# Nanobody side chains at the surface of a Nocardia Rieske protein

A tryptophan followed directly by a proline and an aspartate marks one loop of the target, a Rieske (2Fe-2S) protein from Nocardia, shown here as a sequence that may be a single domain. This loop is part of the site addressed by a 119-residue nanobody. All the structures and binding outcomes that follow come from computational prediction, and none has been measured.

Target sequence: MNTSGEAIEFDPDSVRRAPRAVWPDTFQATANGRHYAIFRSGAKSFAVERFCPHKGADLTRRGLPDFGLGVVTCLAHAHAYRLSDGACTRADSCKVLPVFPVDPTMPTPTEPEETT

Starting nanobody: QVQLVESGGGLVQAGGSLRLSCGASGTISSALLMGWYRQASGKQRELVASITISGSTNYADSVKGRFTISRDNAKNTVYLQMNSLKPEDTAVYYCKAIRTDYSDYVEYWGQGTQVTVSS

Numbering is sequential along each chain and follows no antibody scheme. In the starting model, the target's W23 meets L33 of the binder's CDR1, and T52 and N58 of CDR2. Binder T52 and S54 hydrogen-bond to target D66, L32 lies against target L64, and framework residue L47 against target P24. From CDR3, Y105 reaches target L75.

Every swap is made in the binder, and each variant is built on and compared with the running best, initially the starting design.

## 1. Y105L

The Y105L variant is predicted to leave the binder less able to bind the target. The original CDR3 tyrosine rests against target L75, whereas the leucine variant cannot be placed reliably on the target. Hydrophobicity alone therefore seems insufficient here, and the ring or its hydroxyl may matter.

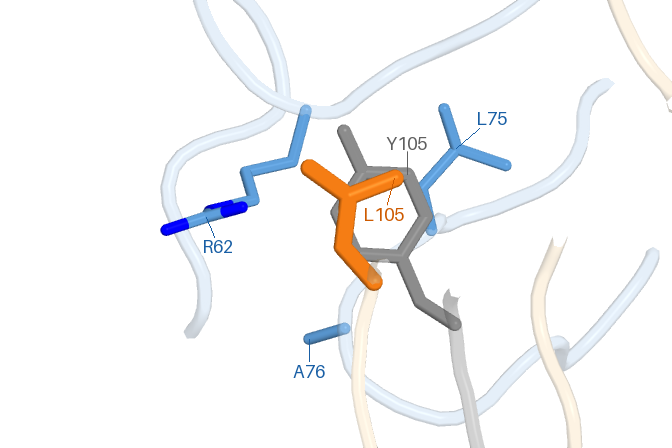
Y105L beside target R62, L75 and A76, with the old side chain in gray, the new one in orange and target residues in blue. These views use one predicted model apiece and draw its polar contacts as dashes; a bond that most other predictions lack is treated as absent in the text.

## 2. T52S, S56Y and Y102F

Should T52S, S56Y and Y102F be made, recognition of the target is expected to deteriorate. No dependable complex emerges. Of the original residues, only T52 is firmly engaged, with target W23 and D66, while S56 and Y102 skim the surface. Serine removes a methyl group at 52 and tyrosine adds bulk at 56, but the effects cannot be separated.

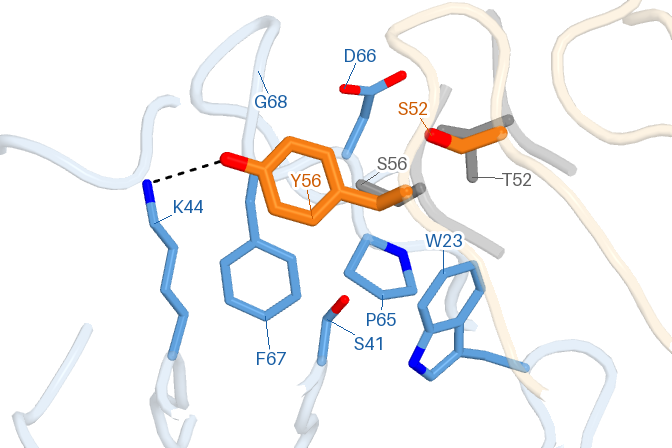
S56Y and T52S near target W23, S41, D66 and F67.

## 3. T52I

Once T52I is in the sequence, predicted affinity is much lower, and the binder's position becomes uncertain. Threonine offers both a nonpolar surface for target W23 and a hydroxyl for D66. Isoleucine keeps the branched shape but is larger and cannot donate a side-chain hydrogen bond, which plausibly leaves the carboxylate facing an unsuitable neighbour.

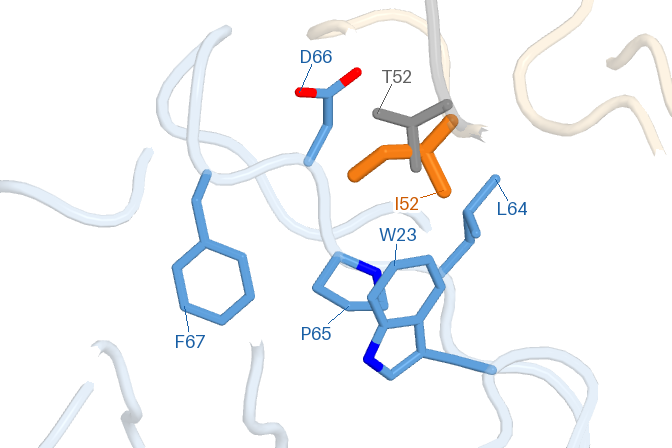
T52I, laid onto the earlier design's pose, with target W23, L64 and D66.

## 4. Y102Q, S103F and Y105P

What Y102Q, S103F and Y105P do in the model is reduce binding. Within CDR3, Q102 and F103 only graze the target, while P105 extends the tyrosine's contact with target L75 across A76, H77 and A78. Meanwhile binder T52 leaves target W23, and binder N58 loses its hydrogen bond to target D25. The broader CDR3 contact may come at the expense of the CDR2 fit.

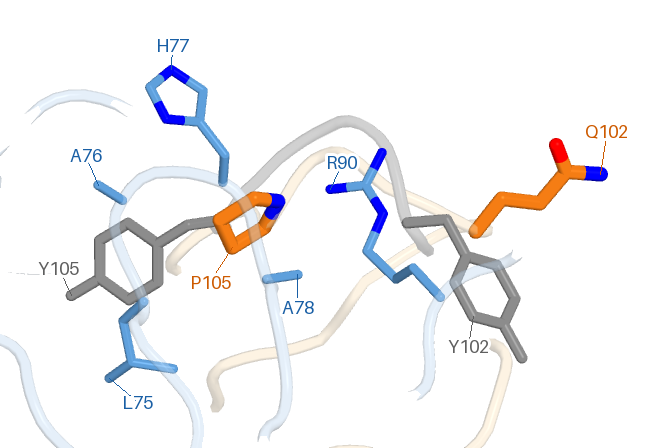
Y105P and Y102Q beside target L75, A76, H77 and A78.

## 5. T52I, S54R and I98V

Against the target, the variant with T52I, S54R and I98V is computed to perform far worse than the running best. It finds no well-defined position. Both CDR2 hydroxyls serving target D66 are removed, and that of S54 also bonds to the target's G68 backbone. Since T52I is damaging by itself, little can be inferred about the arginine or about trimming the loosely engaged I98.

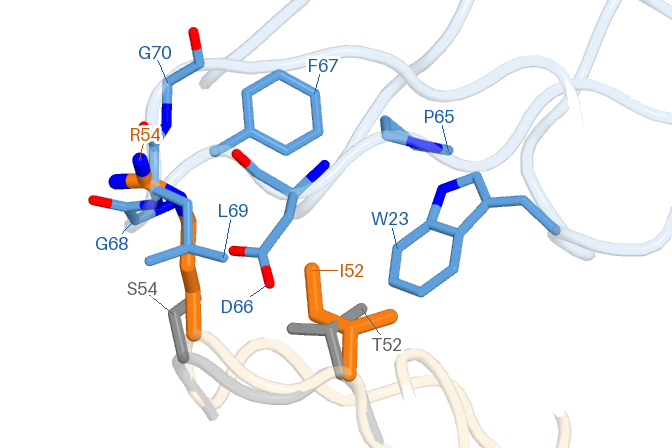
T52I and S54R, laid onto the earlier design's pose, near target W23, D66, G68 and L69.

## 6. S54N, S56T and T57W

The likely effect of S54N, S56T and T57W is that binding gets much weaker. The model gives no trustworthy arrangement. The original S54 fits against target G68 and L69 while bonding to D66, and S56 and T57 lie lightly near target W23 and S41. All three replacements are larger, so crowding in CDR2 is a reasonable, though untested, explanation.

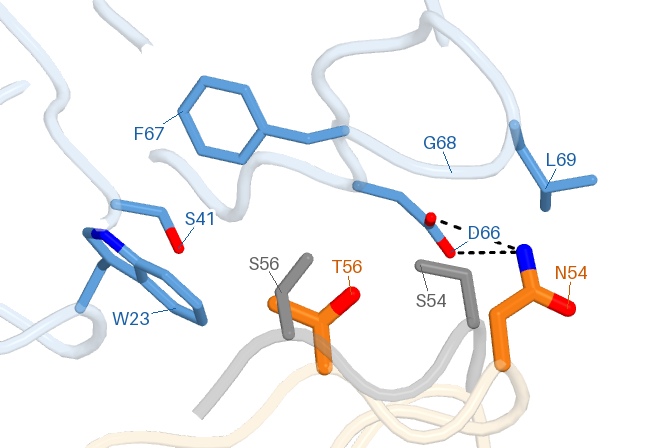
S56T and S54N near target S41, D66, G68 and L69.

## 7. N58A

The N58A variant is predicted to leave the binder better able to bind the target, and it becomes the running best. Alanine gives up the hydrogen bond to target D25 but stays against W23 and P24. Elsewhere, binder L47 reaches target V22, S50 bonds to that valine's backbone, and T52 meets target L64. A methyl group may let the binder settle against this largely nonpolar loop in a way that outweighs the lost bond.

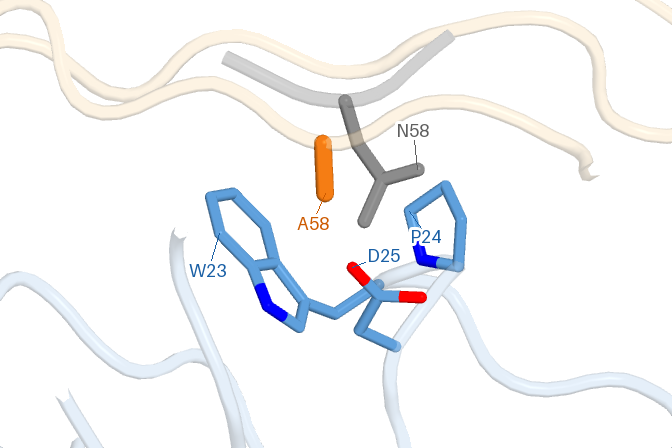
N58A beside target W23, P24 and D25.

## 8. L33Q, S56G and Y105N

Should L33Q, S56G and Y105N be made, predicted recognition deteriorates sharply, and the complex is poorly defined. In the running best, L33 of CDR1 lies against target V22 and L64, and Y105 touches L75 and hydrogen-bonds to R62. Polar amides seem poor substitutes on these hydrophobic surfaces, although the added flexibility of glycine at 56 could also contribute.

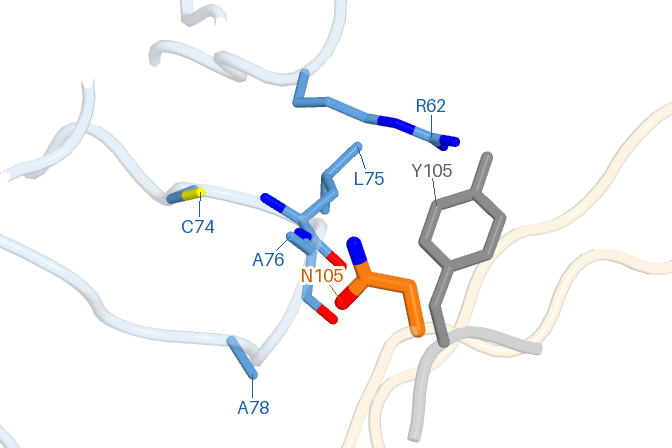
Y105N, laid onto the earlier design's pose, with target R62, L75 and A76.

## 9. T100S

Once T100S is in the sequence, computed affinity is about the same, and the swap is not kept. Without its methyl group, this CDR3 residue loses steady contact with target L75 and A78, and binder T52 leaves target L64. Other changes may compensate: binder I53 meets target L69, S54 bonds to the G68 backbone, and Y105 reaches target T73.

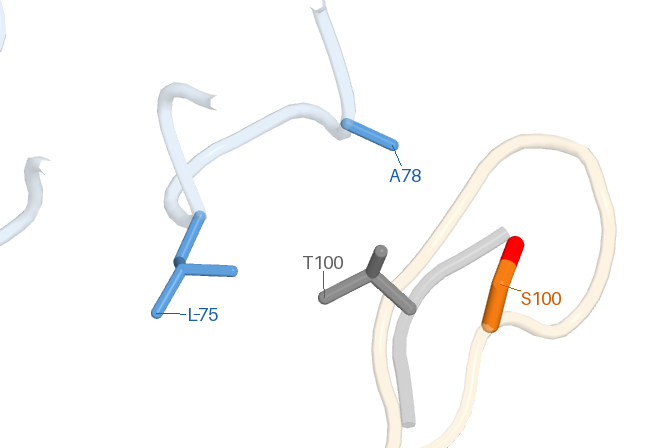
T100S beside target L75 and A78.

## 10. T52S, S56R and Y105F

What T52S, S56R and Y105F are expected to do is greatly reduce binding. The variant has no convincing placement. It removes the T52 methyl from beside target W23 and L64, puts a long cation at the lightly engaged position 56, and deletes the tyrosine hydroxyl available to target R62. Any of these could be responsible.

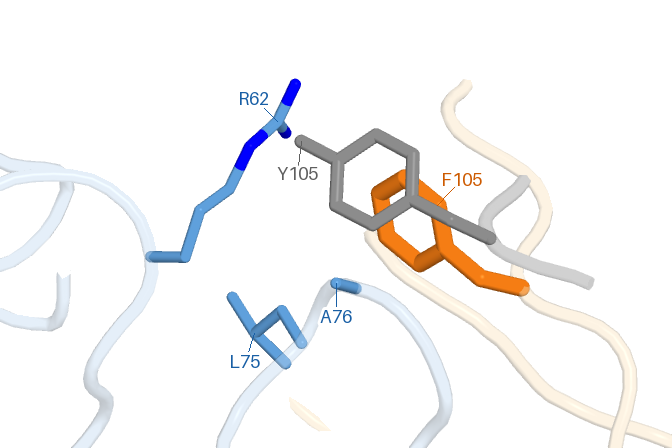
Y105F, laid onto the earlier design's pose, near target R62, L75 and A76.

## 11. I53F

Against the target, the I53F variant is predicted to perform worse than the running best. The CDR2 isoleucine brushes target D66 and L69, and the phenylalanine brushes only D66. Binder L47 and T52 also lose their contacts with target V22 and L64, respectively. In this setting, the ring appears to disturb the fit without finding a hydrophobic partner.

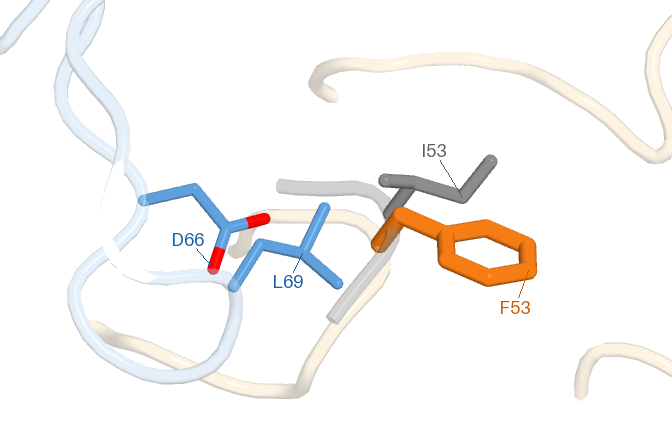
I53F beside target D66 and L69.

## 12. L33F, S56A and A58L

The likely effect of L33F, S56A and A58L is that binding gets far weaker. The binder cannot be located with any assurance. L33 and A58 both occupy close-contact positions, against target V22 and L64 and against W23 and P24, respectively. Enlarging them may overfill the interface, but neither is tested apart from the other or from the loss of the S56 hydroxyl.

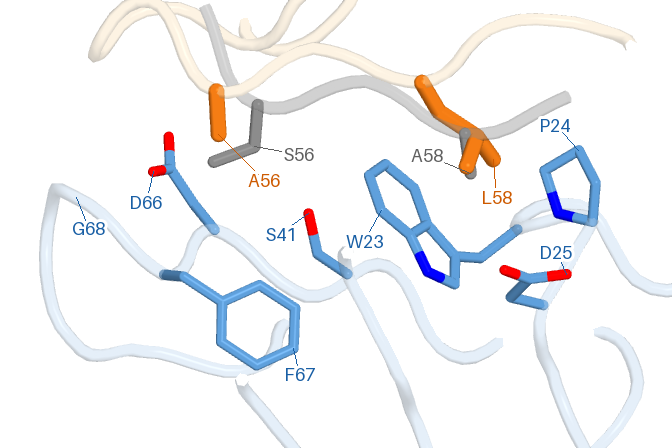
A58L and S56A near target W23, P24, S41 and F67.

## 13. I53F, T100S and D101S

The variant with I53F, T100S and D101S is predicted to bind the target far better, and it becomes the running best. F53 now rests against target L69. In CDR3, S100 only grazes target A78, and S101 lies lightly along L75, A76 and A78, where the aspartate skimmed H77 and A78. Binder L32 and L33 gain contact with target L64 and W23, respectively, and S54 bonds to the G68 backbone. The three contacts gained with N58A disappear.

Alone, I53F is unfavorable and T100S neutral, so the gain points to D101S or to cooperation among the swaps. Smaller, uncharged side chains may let CDR3 settle differently, but D101S is never tested by itself.

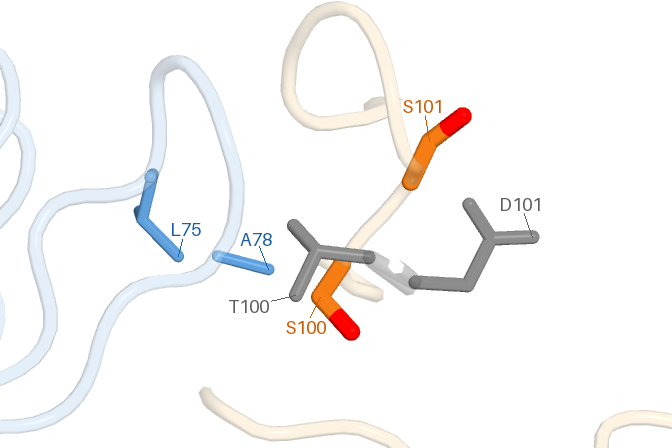
T100S and D101S beside target L75 and A78.

## 14. L32P, S56G and Y105F

Should L32P, S56G and Y105F be made, recognition is expected to deteriorate. P32 still touches target L64, and F105 keeps V22 and the backbone bond with L75, but it loses R62. Glycine gives up the S56 bond to the target's F67 backbone, while binder T52 draws back from target D66 and T57 loses its bond to S41. The two missing hydroxyls offer a plausible explanation.

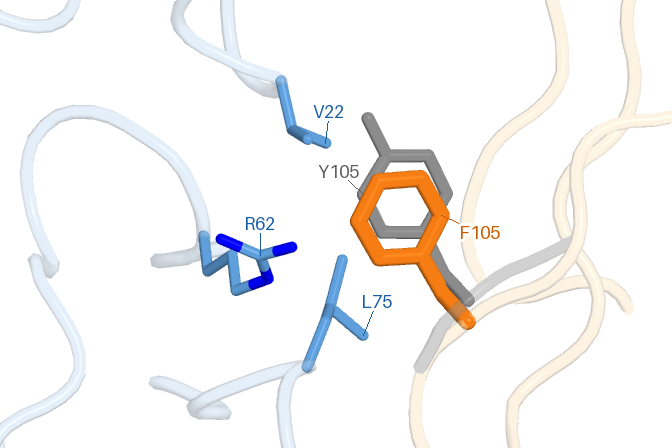
Y105F with target V22, R62 and L75.

## 15. T52S, A58N and I98V

Once T52S, A58N and I98V are in the sequence, modelled affinity is lower. S52 still meets target W23 and bonds to D66, but fits less closely against the latter, and V98 remains peripheral. N58 adds hydrogen bonds to target D25 and the R40 backbone. These bring no net benefit, consistent with the earlier preference for alanine, although T52S may share the cost.

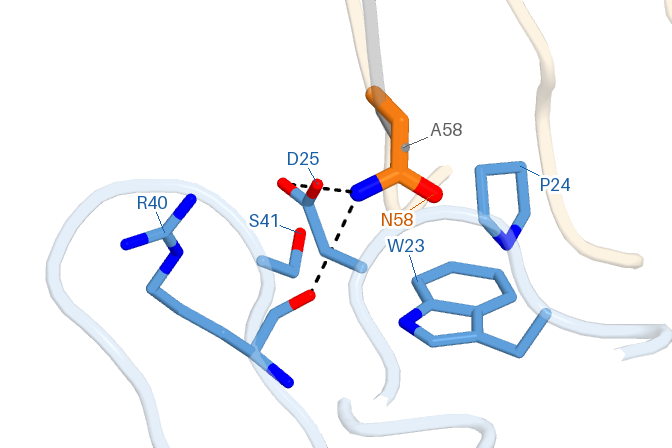
A58N beside target W23, P24, D25 and R40.

## 16. A58N, S100D and Y102R

What A58N, S100D and Y102R do, by prediction, is reduce binding severely. N58 again bonds to target D25, D100 presses against A78, and binder S50 loses target P24. R102, replacing a barely engaged tyrosine, forms a salt bridge with target D92 but also approaches the positive R90. Repulsion there, or an acid against nonpolar A78, could outweigh the new polar bonds.

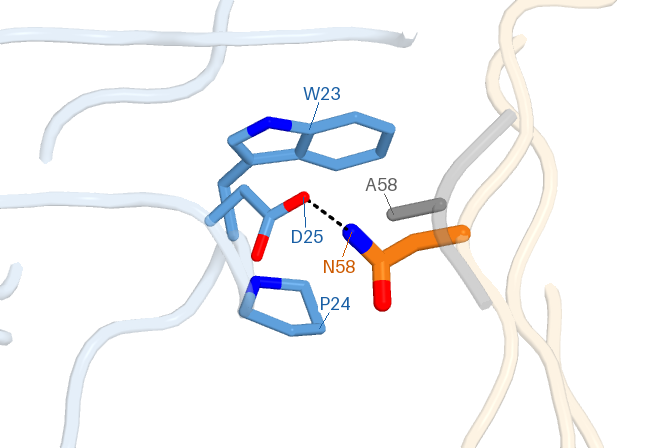
A58N with target W23, P24 and D25.

## 17. S103N

Against the target, the S103N variant is computed to perform far worse than the running best. The serine brushes target A76, and the asparagine brushes A76 and H77, so the contacts do not explain the loss. An effect on the shape of CDR3 is possible.

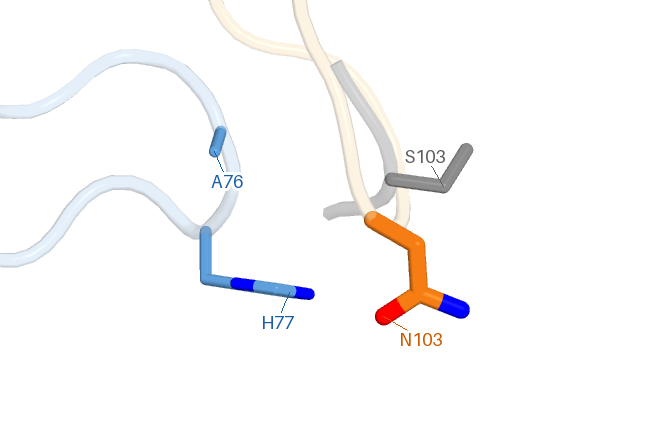
S103N beside target A76 and H77.

## 18. T57H, S100M and Y105N

The likely effect of T57H, S100M and Y105N is that binding gets much weaker. H57 preserves the backbone bond to target S41, and M100 lies against A78. N105 holds target L75 but loses V22 and R62, and the neighbouring binder D104 loses its salt bridge to R62. Binder S50 and T52 gain contacts, while L33 leaves target W23 and S54 releases the G68 backbone. The tyrosine may help organize the R62 site, though it is not changed alone here.

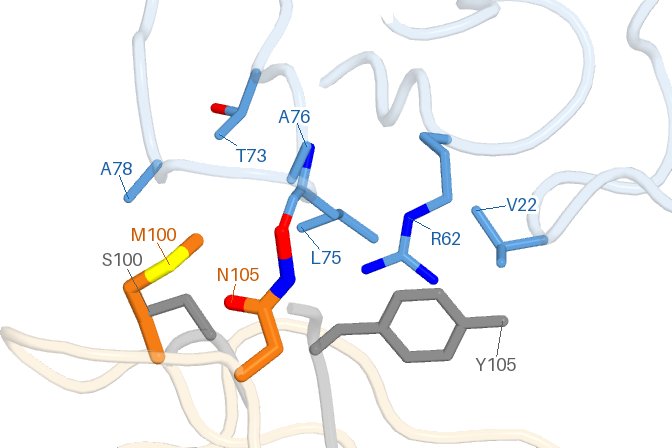
Y105N and S100M near target V22, R62, L75 and A78.

## 19. L32M, T57Q and Y105W

The variant with L32M, T57Q and Y105W is predicted to be much less able to bind, and it yields no reliable complex. The swaps alter the residues facing target L64, S41 and the patch formed by V22, R62 and L75. Tryptophan may be too large for that patch, but the other two changes prevent a firm attribution.

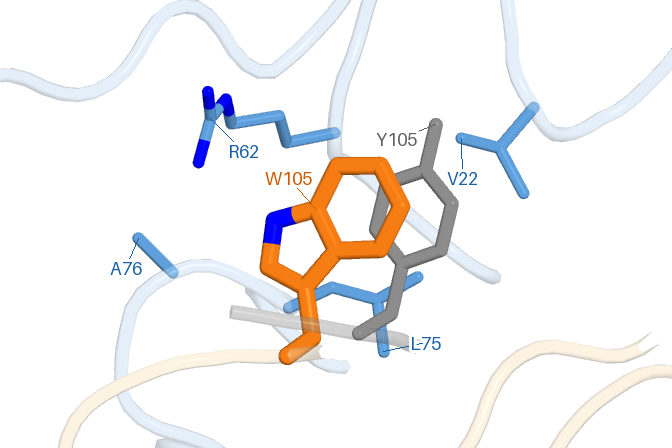
Y105W near target V22, R62, L75 and A76.

## What the target asks of a binder

The best design overall is variant 13, which carries I53F, N58A, T100S and D101S. It is predicted to bind far better than the starting nanobody, through a confidently modelled interface.

Final nanobody: QVQLVESGGGLVQAGGSLRLSCGASGTISSALLMGWYRQASGKQRELVASITFSGSTAYADSVKGRFTISRDNAKNTVYLQMNSLKPEDTAVYYCKAIRSSYSDYVEYWGQGTQVTVSS

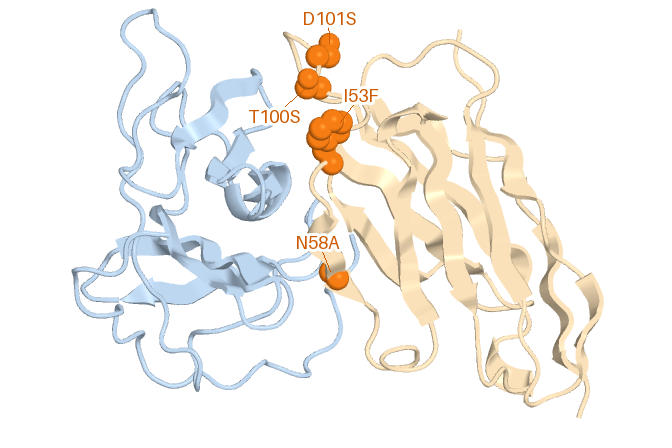
The whole final complex, with the target in pale blue, the binder in pale orange and side chains that differ from the start as orange spheres.

The predictions favor compact, nonpolar side chains around the target's V22, W23, P24 and L64, supplied by binder L32, L33, L47 and A58. Target D66 and the neighbouring backbone suit small hydroxyl-bearing residues, namely binder T52, S54 and S56, with T52 the best supported individually. Binder F53 covers target L69, but is favored only in the company of S100 and S101.

In CDR3, the models favor tyrosine at 105, spanning target V22, R62 and L75, with the acidic D104 paired to R62 and serines at 100, 101 and 103. Isoleucine at 52, leucine at 105 and asparagine at 58 or 103 are each disfavored in single-swap comparisons. Added bulk at 54 to 58 and new charges at 100 or 102 also look unpromising, on the weaker evidence of combined swaps. Throughout, the predictions favor preserving the fit of all three loops over adding an isolated hydrogen bond or salt bridge.